# Changing an antibody Fv against a DUF3127 domain-containing protein

The target is a DUF3127 domain-containing protein: MEIKGRVVANLGVQKGRSKAGNEWSKATVVVEYGDQYPKKIALDNMKNADSFGALEVGTEGTFHIEVESREFNGRWYTSVNCWKWETTQQAPAQPVQQPVYQQTQAPKDDMGDPLPF

The starting Fv, numbered sequentially along its heavy (H:) and light (L:) chains, is: VH: EVQLQESGPSLVKPSQTLSLTCSVTGDSVTSNLRSWIRKFPGNKLEYMGYISESGSAYYHPSLKSRISITRDTSKNQYYLQLNSVTTEDTATYYCASGSLKVWGAGTTVTVSS VL: DIVLTQSPATLSVTPGDSVSLSCRASQSINKKLHWYQQKSHESPRLLIKYASQSLSGIPSRFSGSGSGTDFTLSINSVETEDFGMYFCQQVFELPLTFGGGTKLEIK

All structures and binding effects here are predictions from computer-generated interfaces, and none is measured.

## Step 1: H:D27Y and L:V91I

H:D27, in CDR-H1, has no steady target contact, and L:V91, in CDR-L3, grazes the target's V57 (target residues carry no prefix). With H:D27Y and L:V91I, does the Fv hold on as well as before?

No, it is predicted to hold on less well, and the starting design stays. The variant cannot be placed confidently on the target. Both side chains grow, but their sparse original contacts do not explain the loss.

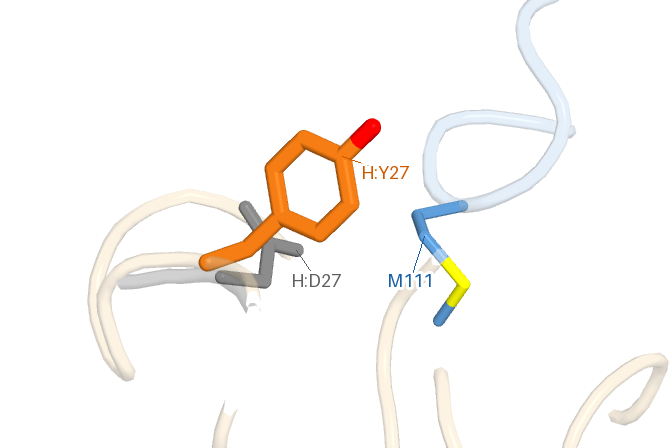
H:D27Y is laid onto the earlier pose near M111, with the old side chain gray, the new one orange and target residues blue. The close-ups each come from a single predicted structure, whose polar contacts are dashed; the description keeps to bonds found in a majority of the models.

## Step 2: H:L33M, H:S99L and L:Y50L

H:L33 brushes G58, H:S99 in CDR-H3 skims D110, D113 and P114, and L:Y50 in CDR-L2 hydrogen-bonds to E56. Would you keep this variant or drop it?

Keep it; predicted binding improves greatly, and all three changes enter the running best. The pose shifts: H:M33 settles against G58, H:L99 rests on E56, and the H:A57 backbone bonds to R6, while L:L50 has no lasting contact. Flexible methionine may fit well over the small glycine, though no single change can take the credit.

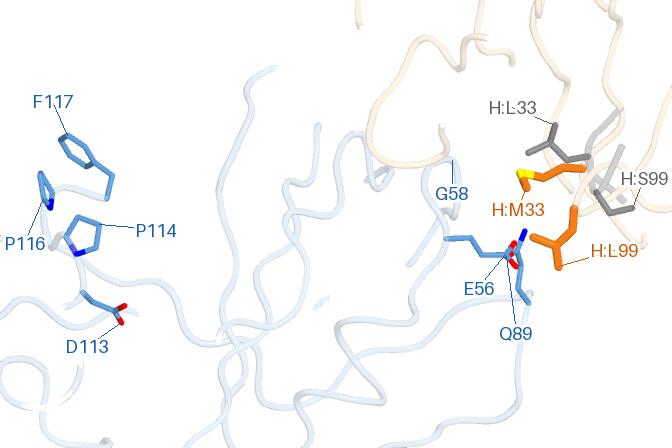
H:S99L and H:L33M are shown with E56, G58, Q89, D113 and P114.

## Step 3: H:S54Y, L:K32A and L:L94K

H:S54 hydrogen-bonds to E60. L:K32 lies against N10 and bonds to the G53 backbone. L:L94 makes a backbone-to-backbone hydrogen bond with V8 and nestles against V8 and V57. Is a colleague right to expect poorer binding from this variant?

Yes, predicted binding is far poorer, and it is dropped. No reliable pose emerges. A bulky ring beside E60, a shortened side chain at N10 and a charge among valines could each contribute.

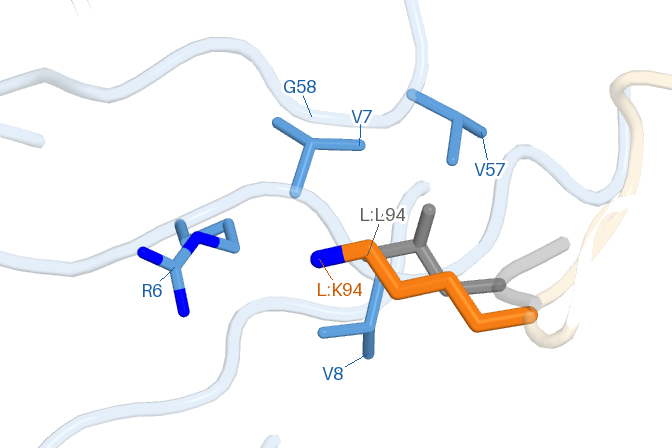
L:L94K is laid onto the earlier pose beside R6, V8 and V57.

## Step 4: H:M33R and H:S56K

H:M33 covers G58, while H:S56 only brushes R6 and E60. Does the doubly changed Fv grip as well as the running best?

Yes, about as well in the prediction, so the running best stays. H:R33 still covers G58 and adds a hydrogen bond to the V57 backbone, and H:K56 leans on E60. These contacts may merely repay the cost of taking two charged groups out of water.

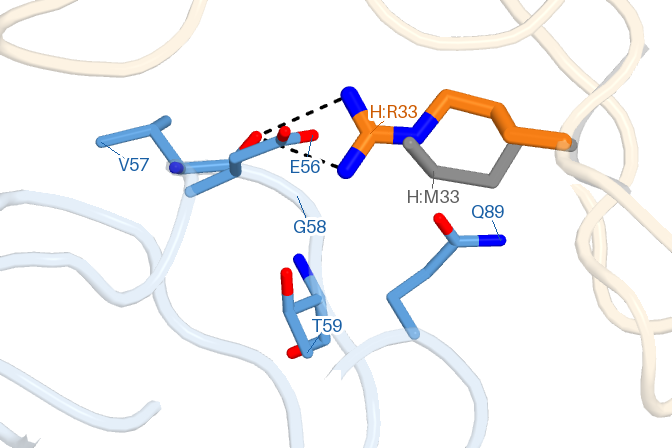
H:M33R is shown with E56, V57, G58 and T59.

## Step 5: H:S52N

H:S52, in CDR-H2, hydrogen-bonds to E60. Should H:S52N be kept or dropped?

Drop it; predicted binding suffers badly, and the model finds no convincing pose. Asparagine can also donate hydrogen bonds, so the likely problem is geometry: its longer amide may not fit where serine's hydroxyl meets the carboxylate.

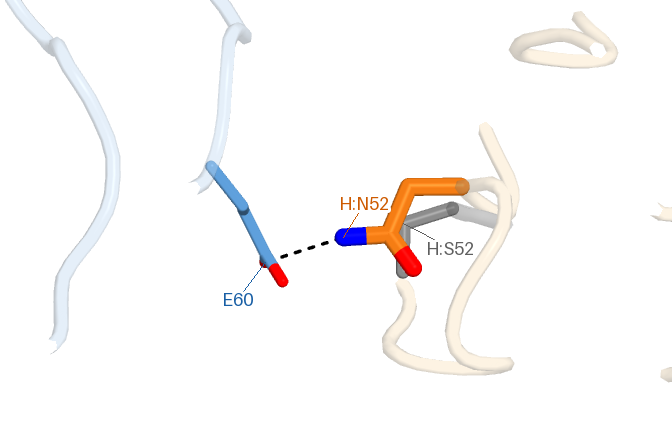
H:S52N is shown with E60.

## Step 6: L:L94R

L:L94 pairs its backbone with V8 and sets its side chain against V8 and V57. A colleague thinks L:L94R binds more poorly than the running best. Do you agree?

The prediction agrees, by a wide margin, and the change is discarded. The variant has no dependable pose. Two valines offer a positive charge no partner, and nearby R6 may repel it. Lysine could have met the same difficulty in step 3.

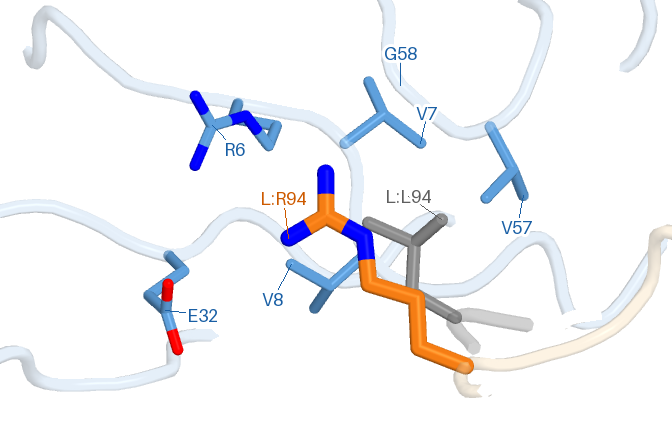
L:L94R is laid onto the earlier pose among R6, V8, E32 and V57.

## Step 7: L:L94S

The same leucine, lying against V8 and V57, now becomes a small polar residue. Does L:L94S preserve the hold?

No, the predicted hold is much weaker, and leucine stays. The backbone bond to V8 survives, but both side-chain contacts vanish. In a shifted pose, H:Y58 meets R6 and bonds to E60, while H:Y50 and H:A57 lose their bonds to R6. Serine probably leaves the nonpolar patch uncovered.

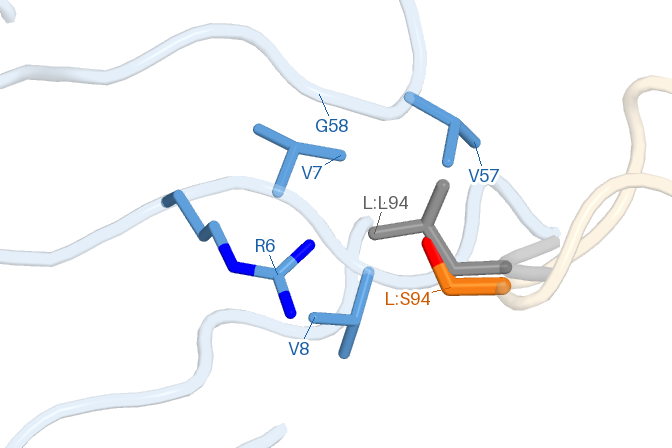
L:L94S is shown with R6, V8 and V57.

## Step 8: L:L94W

Here L:L94, still touching V8 and V57, becomes a large aromatic residue. Would you keep L:L94W?

Keep it; predicted binding improves, making this the running best. Tryptophan retains the backbone bond and lies against V8, though no longer V57. The pose shifts, with the same gains at H:Y58 and losses at H:Y50 and H:A57 as in step 7. That rearrangement alone therefore cannot explain the improvement, and uncharged bulk beside V8 is the likelier difference.

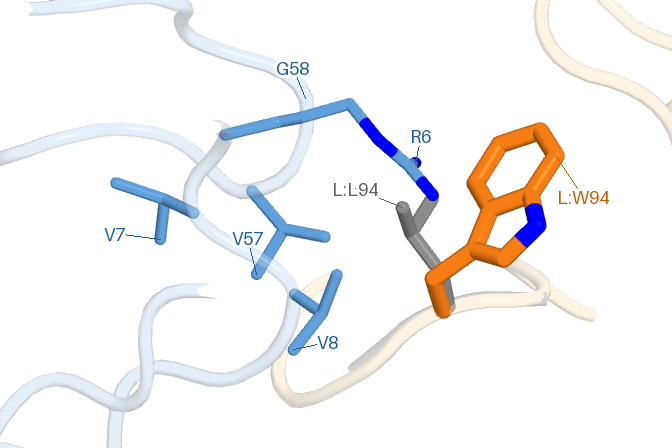
L:L94W is shown with R6, V8 and V57.

## Step 9: H:Y50H and L:N30H

H:Y50 lies over G58 and hydrogen-bonds to its backbone. L:N30, in CDR-L1, bonds to the L11 backbone. Would two histidines bind more poorly, as a colleague suspects?

Yes, far more poorly in the model, so neither is kept. The pose becomes uncertain. Bonds to a backbone demand precise reach, and histidine, shorter than tyrosine and bulkier than asparagine, may miss at either site.

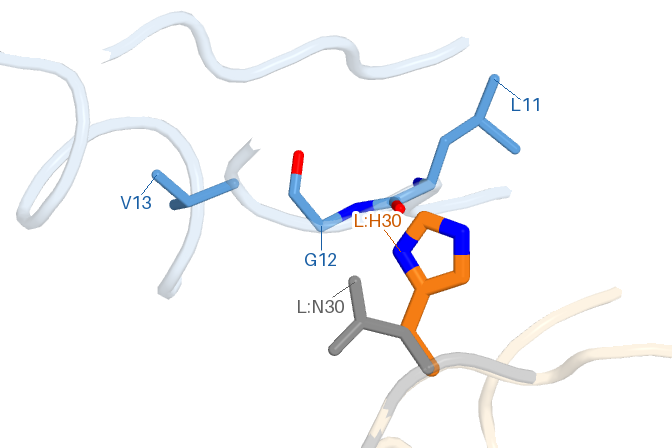
L:N30H is laid onto the earlier pose beside L11, G12 and V13.

## Step 10: H:L99S and L:K32Q

H:L99 rests on E56, and L:K32 touches N10 and bonds to the G53 backbone. Does this variant hold the target as well as before?

Yes, and it is predicted to do better, so both changes join the running best. L:Q32 lies along N10 and L11, and H:S99 just grazes E56. H:Y50 regains its bond to R6, while close contacts of L:F92 with N10 and L:W94 with V8 fade. Neutral glutamine may suit this uncharged stretch better than lysine, though its effect is not isolated. The leucine from step 2 appears dispensable.

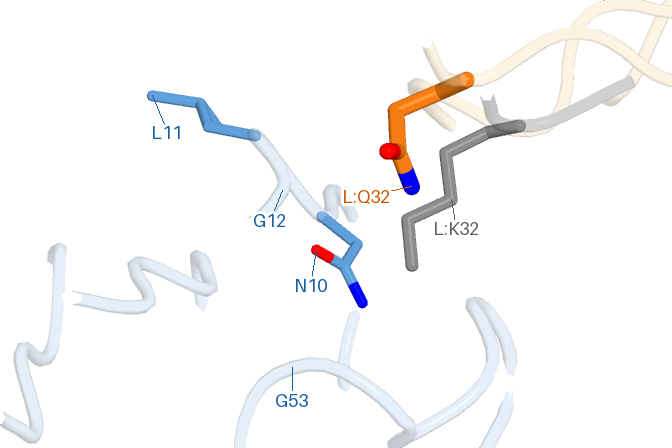
L:K32Q is shown with N10, L11, G12 and G53.

## Step 11: H:N32S, H:Y58I and L:E93L

H:N32 hydrogen-bonds to Q89, H:Y58 lies against R6 and E60 and bonds to E60, and L:E93 touches A9. Is this trio worth keeping?

Drop it; predicted binding suffers. L:L93 still touches A9, but H:S32 lets go of Q89, H:I58 reaches only R6, and H:Y50 loses its R6 bond. Several polar links disappear together, and any of them might matter.

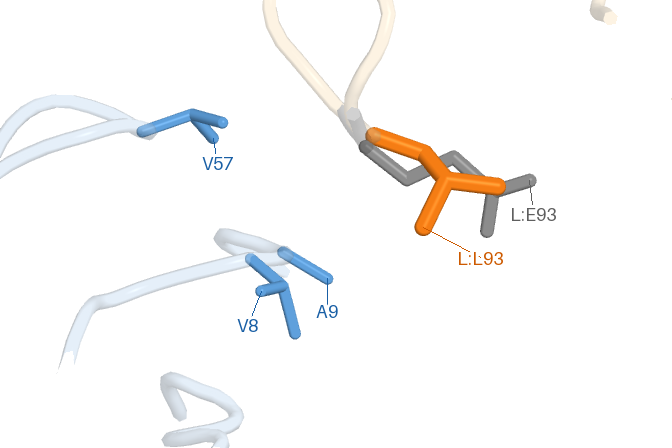
L:E93L is shown with V8, A9 and V57.

## Step 12: H:N32L

H:N32L alone replaces the amide that bonds to Q89. Is a colleague correct that it binds more poorly?

No, predicted binding is comparable, and the running best is unchanged. Leucine makes no steady contact, so the bond to this loop residue seems worth little. That points to the other two changes as likelier causes of the loss in step 11.

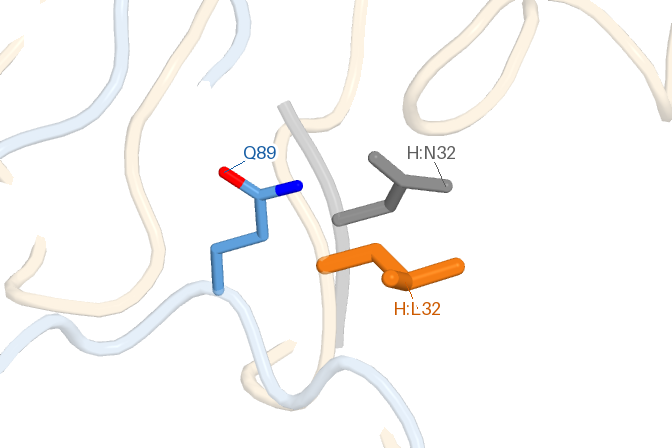
H:N32L is shown with Q89.

## Step 13: H:Y58L, H:G98Y and H:S99I

H:Y58 spans R6 and E60, while H:G98 and H:S99 only skim E56. Does the hold survive these three changes?

No, it is predicted to weaken greatly, and all are dropped. H:L58 touches R6 but loses E60, and H:Y98 finds no steady partner. H:I99 meets E56 and L:Q32 gains G12. The missing tyrosine hydroxyl probably costs something, and replacing glycine may also strain CDR-H3.

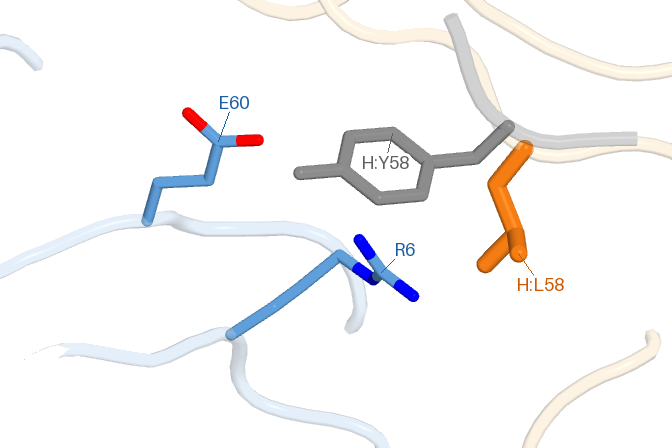
H:Y58L is shown with R6 and E60.

## Step 14: H:M33L and L:W94L

H:M33 rests on E56 and G58, and L:W94 keeps its backbone bond to V8. Would you keep a variant that restores both starting leucines?

Drop it; predicted binding falls sharply. L:L94 touches V8 and V57 again, but H:L33 covers only G58. H:Y58 loses its R6 contact and E60 bond, and H:S52 sits less snugly on E60. The two larger residues may help seat CDR-H2, although their shares cannot be separated here.

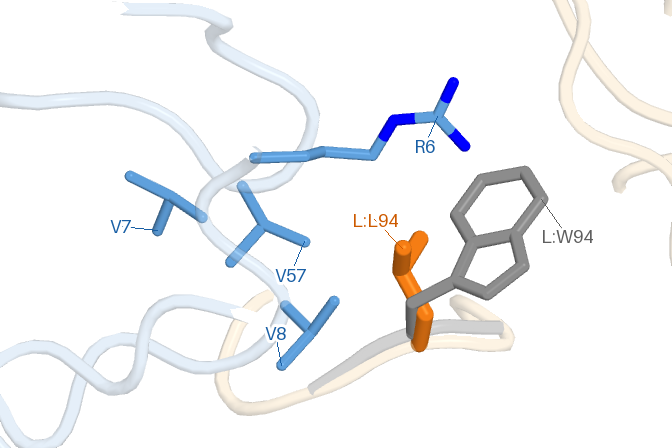
L:W94L is shown with R6, V8 and V57.

## Step 15: H:S54D

H:S54 offers its hydroxyl to E60. A colleague expects H:S54D to bind more poorly than the running best. What is your opinion?

The prediction backs your colleague: binding is far poorer, with no trustworthy pose, so serine stays. Aspartate replaces a hydrogen-bond donor with a negative charge, which probably repels E60.

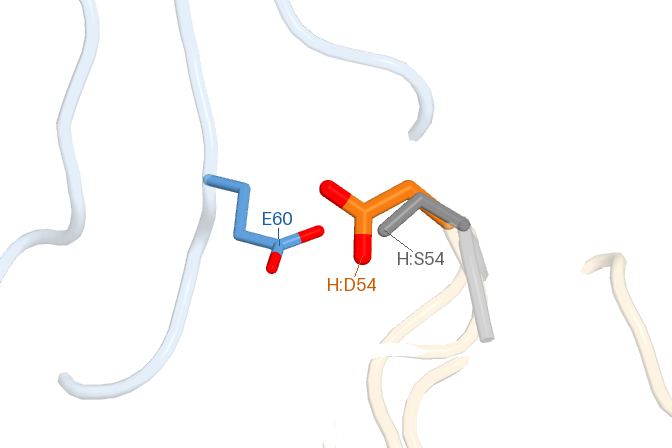
H:S54D is laid onto the earlier pose beside E60.

## Step 16: H:Y58V

H:Y58 lies against R6 and E60 and bonds to the latter. With only H:Y58V, does the Fv hold on as well?

No, it is expected to hold less well, and tyrosine stays. Valine touches only R6. H:S99 gains a bond to E56, L:N30 bonds to the V13 backbone, and L:Q32 trades L11 for G12, yet these do not compensate. Isoleucine, leucine and valine all lose E60, suggesting that tyrosine's reach and hydroxyl matter.

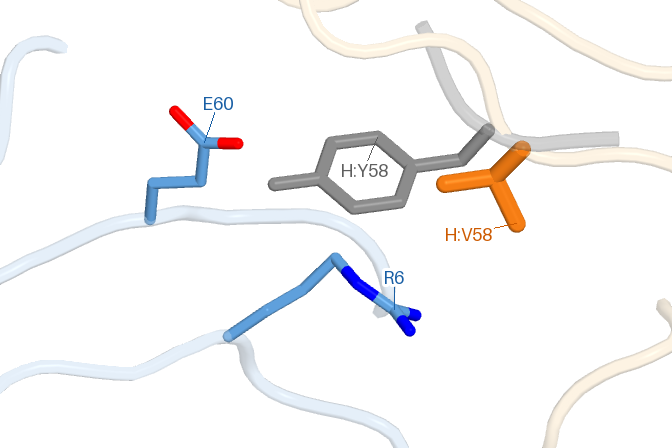
H:Y58V is shown with R6 and E60.

## Step 17: H:Y50D and H:S54N

H:Y50 covers G58 and hydrogen-bonds to both its backbone and R6. H:S54 bonds to E60. Would you keep this pair or drop it?

Drop it; predicted binding suffers severely. H:D50 forms a salt bridge with R6 but leaves G58, while H:N54 still bonds to E60. As the pose shifts, L:W94 meets V57 and L:Q32 moves from L11 to G12. A salt bridge seems a poor exchange for the ring over G58, though H:S54N may share the blame.

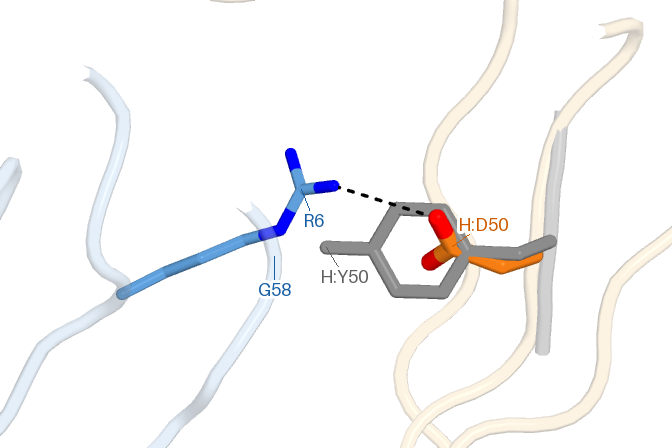
H:Y50D is shown with R6 and G58.

## The best design and what the target favors

The design from step 10 is the best overall, with a confidently modelled interface and predicted binding far better than the start. It carries H:L33M, L:K32Q, L:Y50L and L:L94W.

Its sequence is: VH: EVQLQESGPSLVKPSQTLSLTCSVTGDSVTSNMRSWIRKFPGNKLEYMGYISESGSAYYHPSLKSRISITRDTSKNQYYLQLNSVTTEDTATYYCASGSLKVWGAGTTVTVSS VL: DIVLTQSPATLSVTPGDSVSLSCRASQSINKQLHWYQQKSHESPRLLIKLASQSLSGIPSRFSGSGSGTDFTLSINSVETEDFGMYFCQQVFEWPLTFGGGTKLEIK

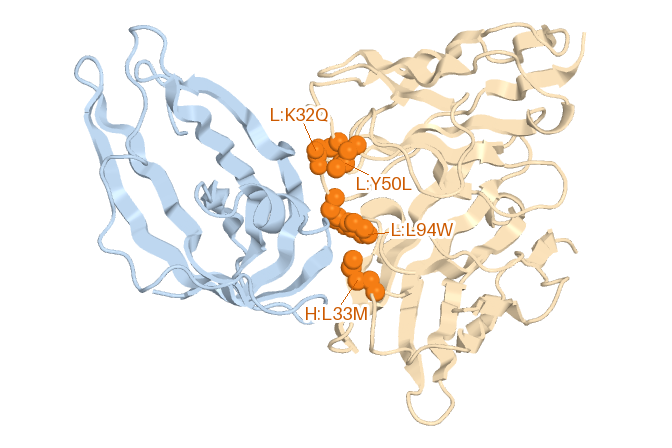
The whole final complex shows the target in pale blue, the binder in pale orange and side chains that differ from the start as orange spheres.

The predictions favor hydrogen-bond donors around E60: small serines at H:52 and H:54, and a tyrosine at H:58 that also reaches R6. Over G58 they favor tyrosine at H:50 and a long side chain such as methionine at H:33, although neither position is changed alone.

Along V8 to L11, the favored designs pair the backbones of L:92 and L:94 with the target's strand. L:94 does best with a large uncharged side chain, especially tryptophan. Neutral amides at L:30 and L:32 accompany the best result, while H:32 can give up its bond to Q89.

The predictions argue against a positive or small polar residue at L:94, asparagine at H:52, a negative charge at H:54 and aliphatic replacements at H:58. They also give little reason to trade a well-seated tyrosine for a salt bridge.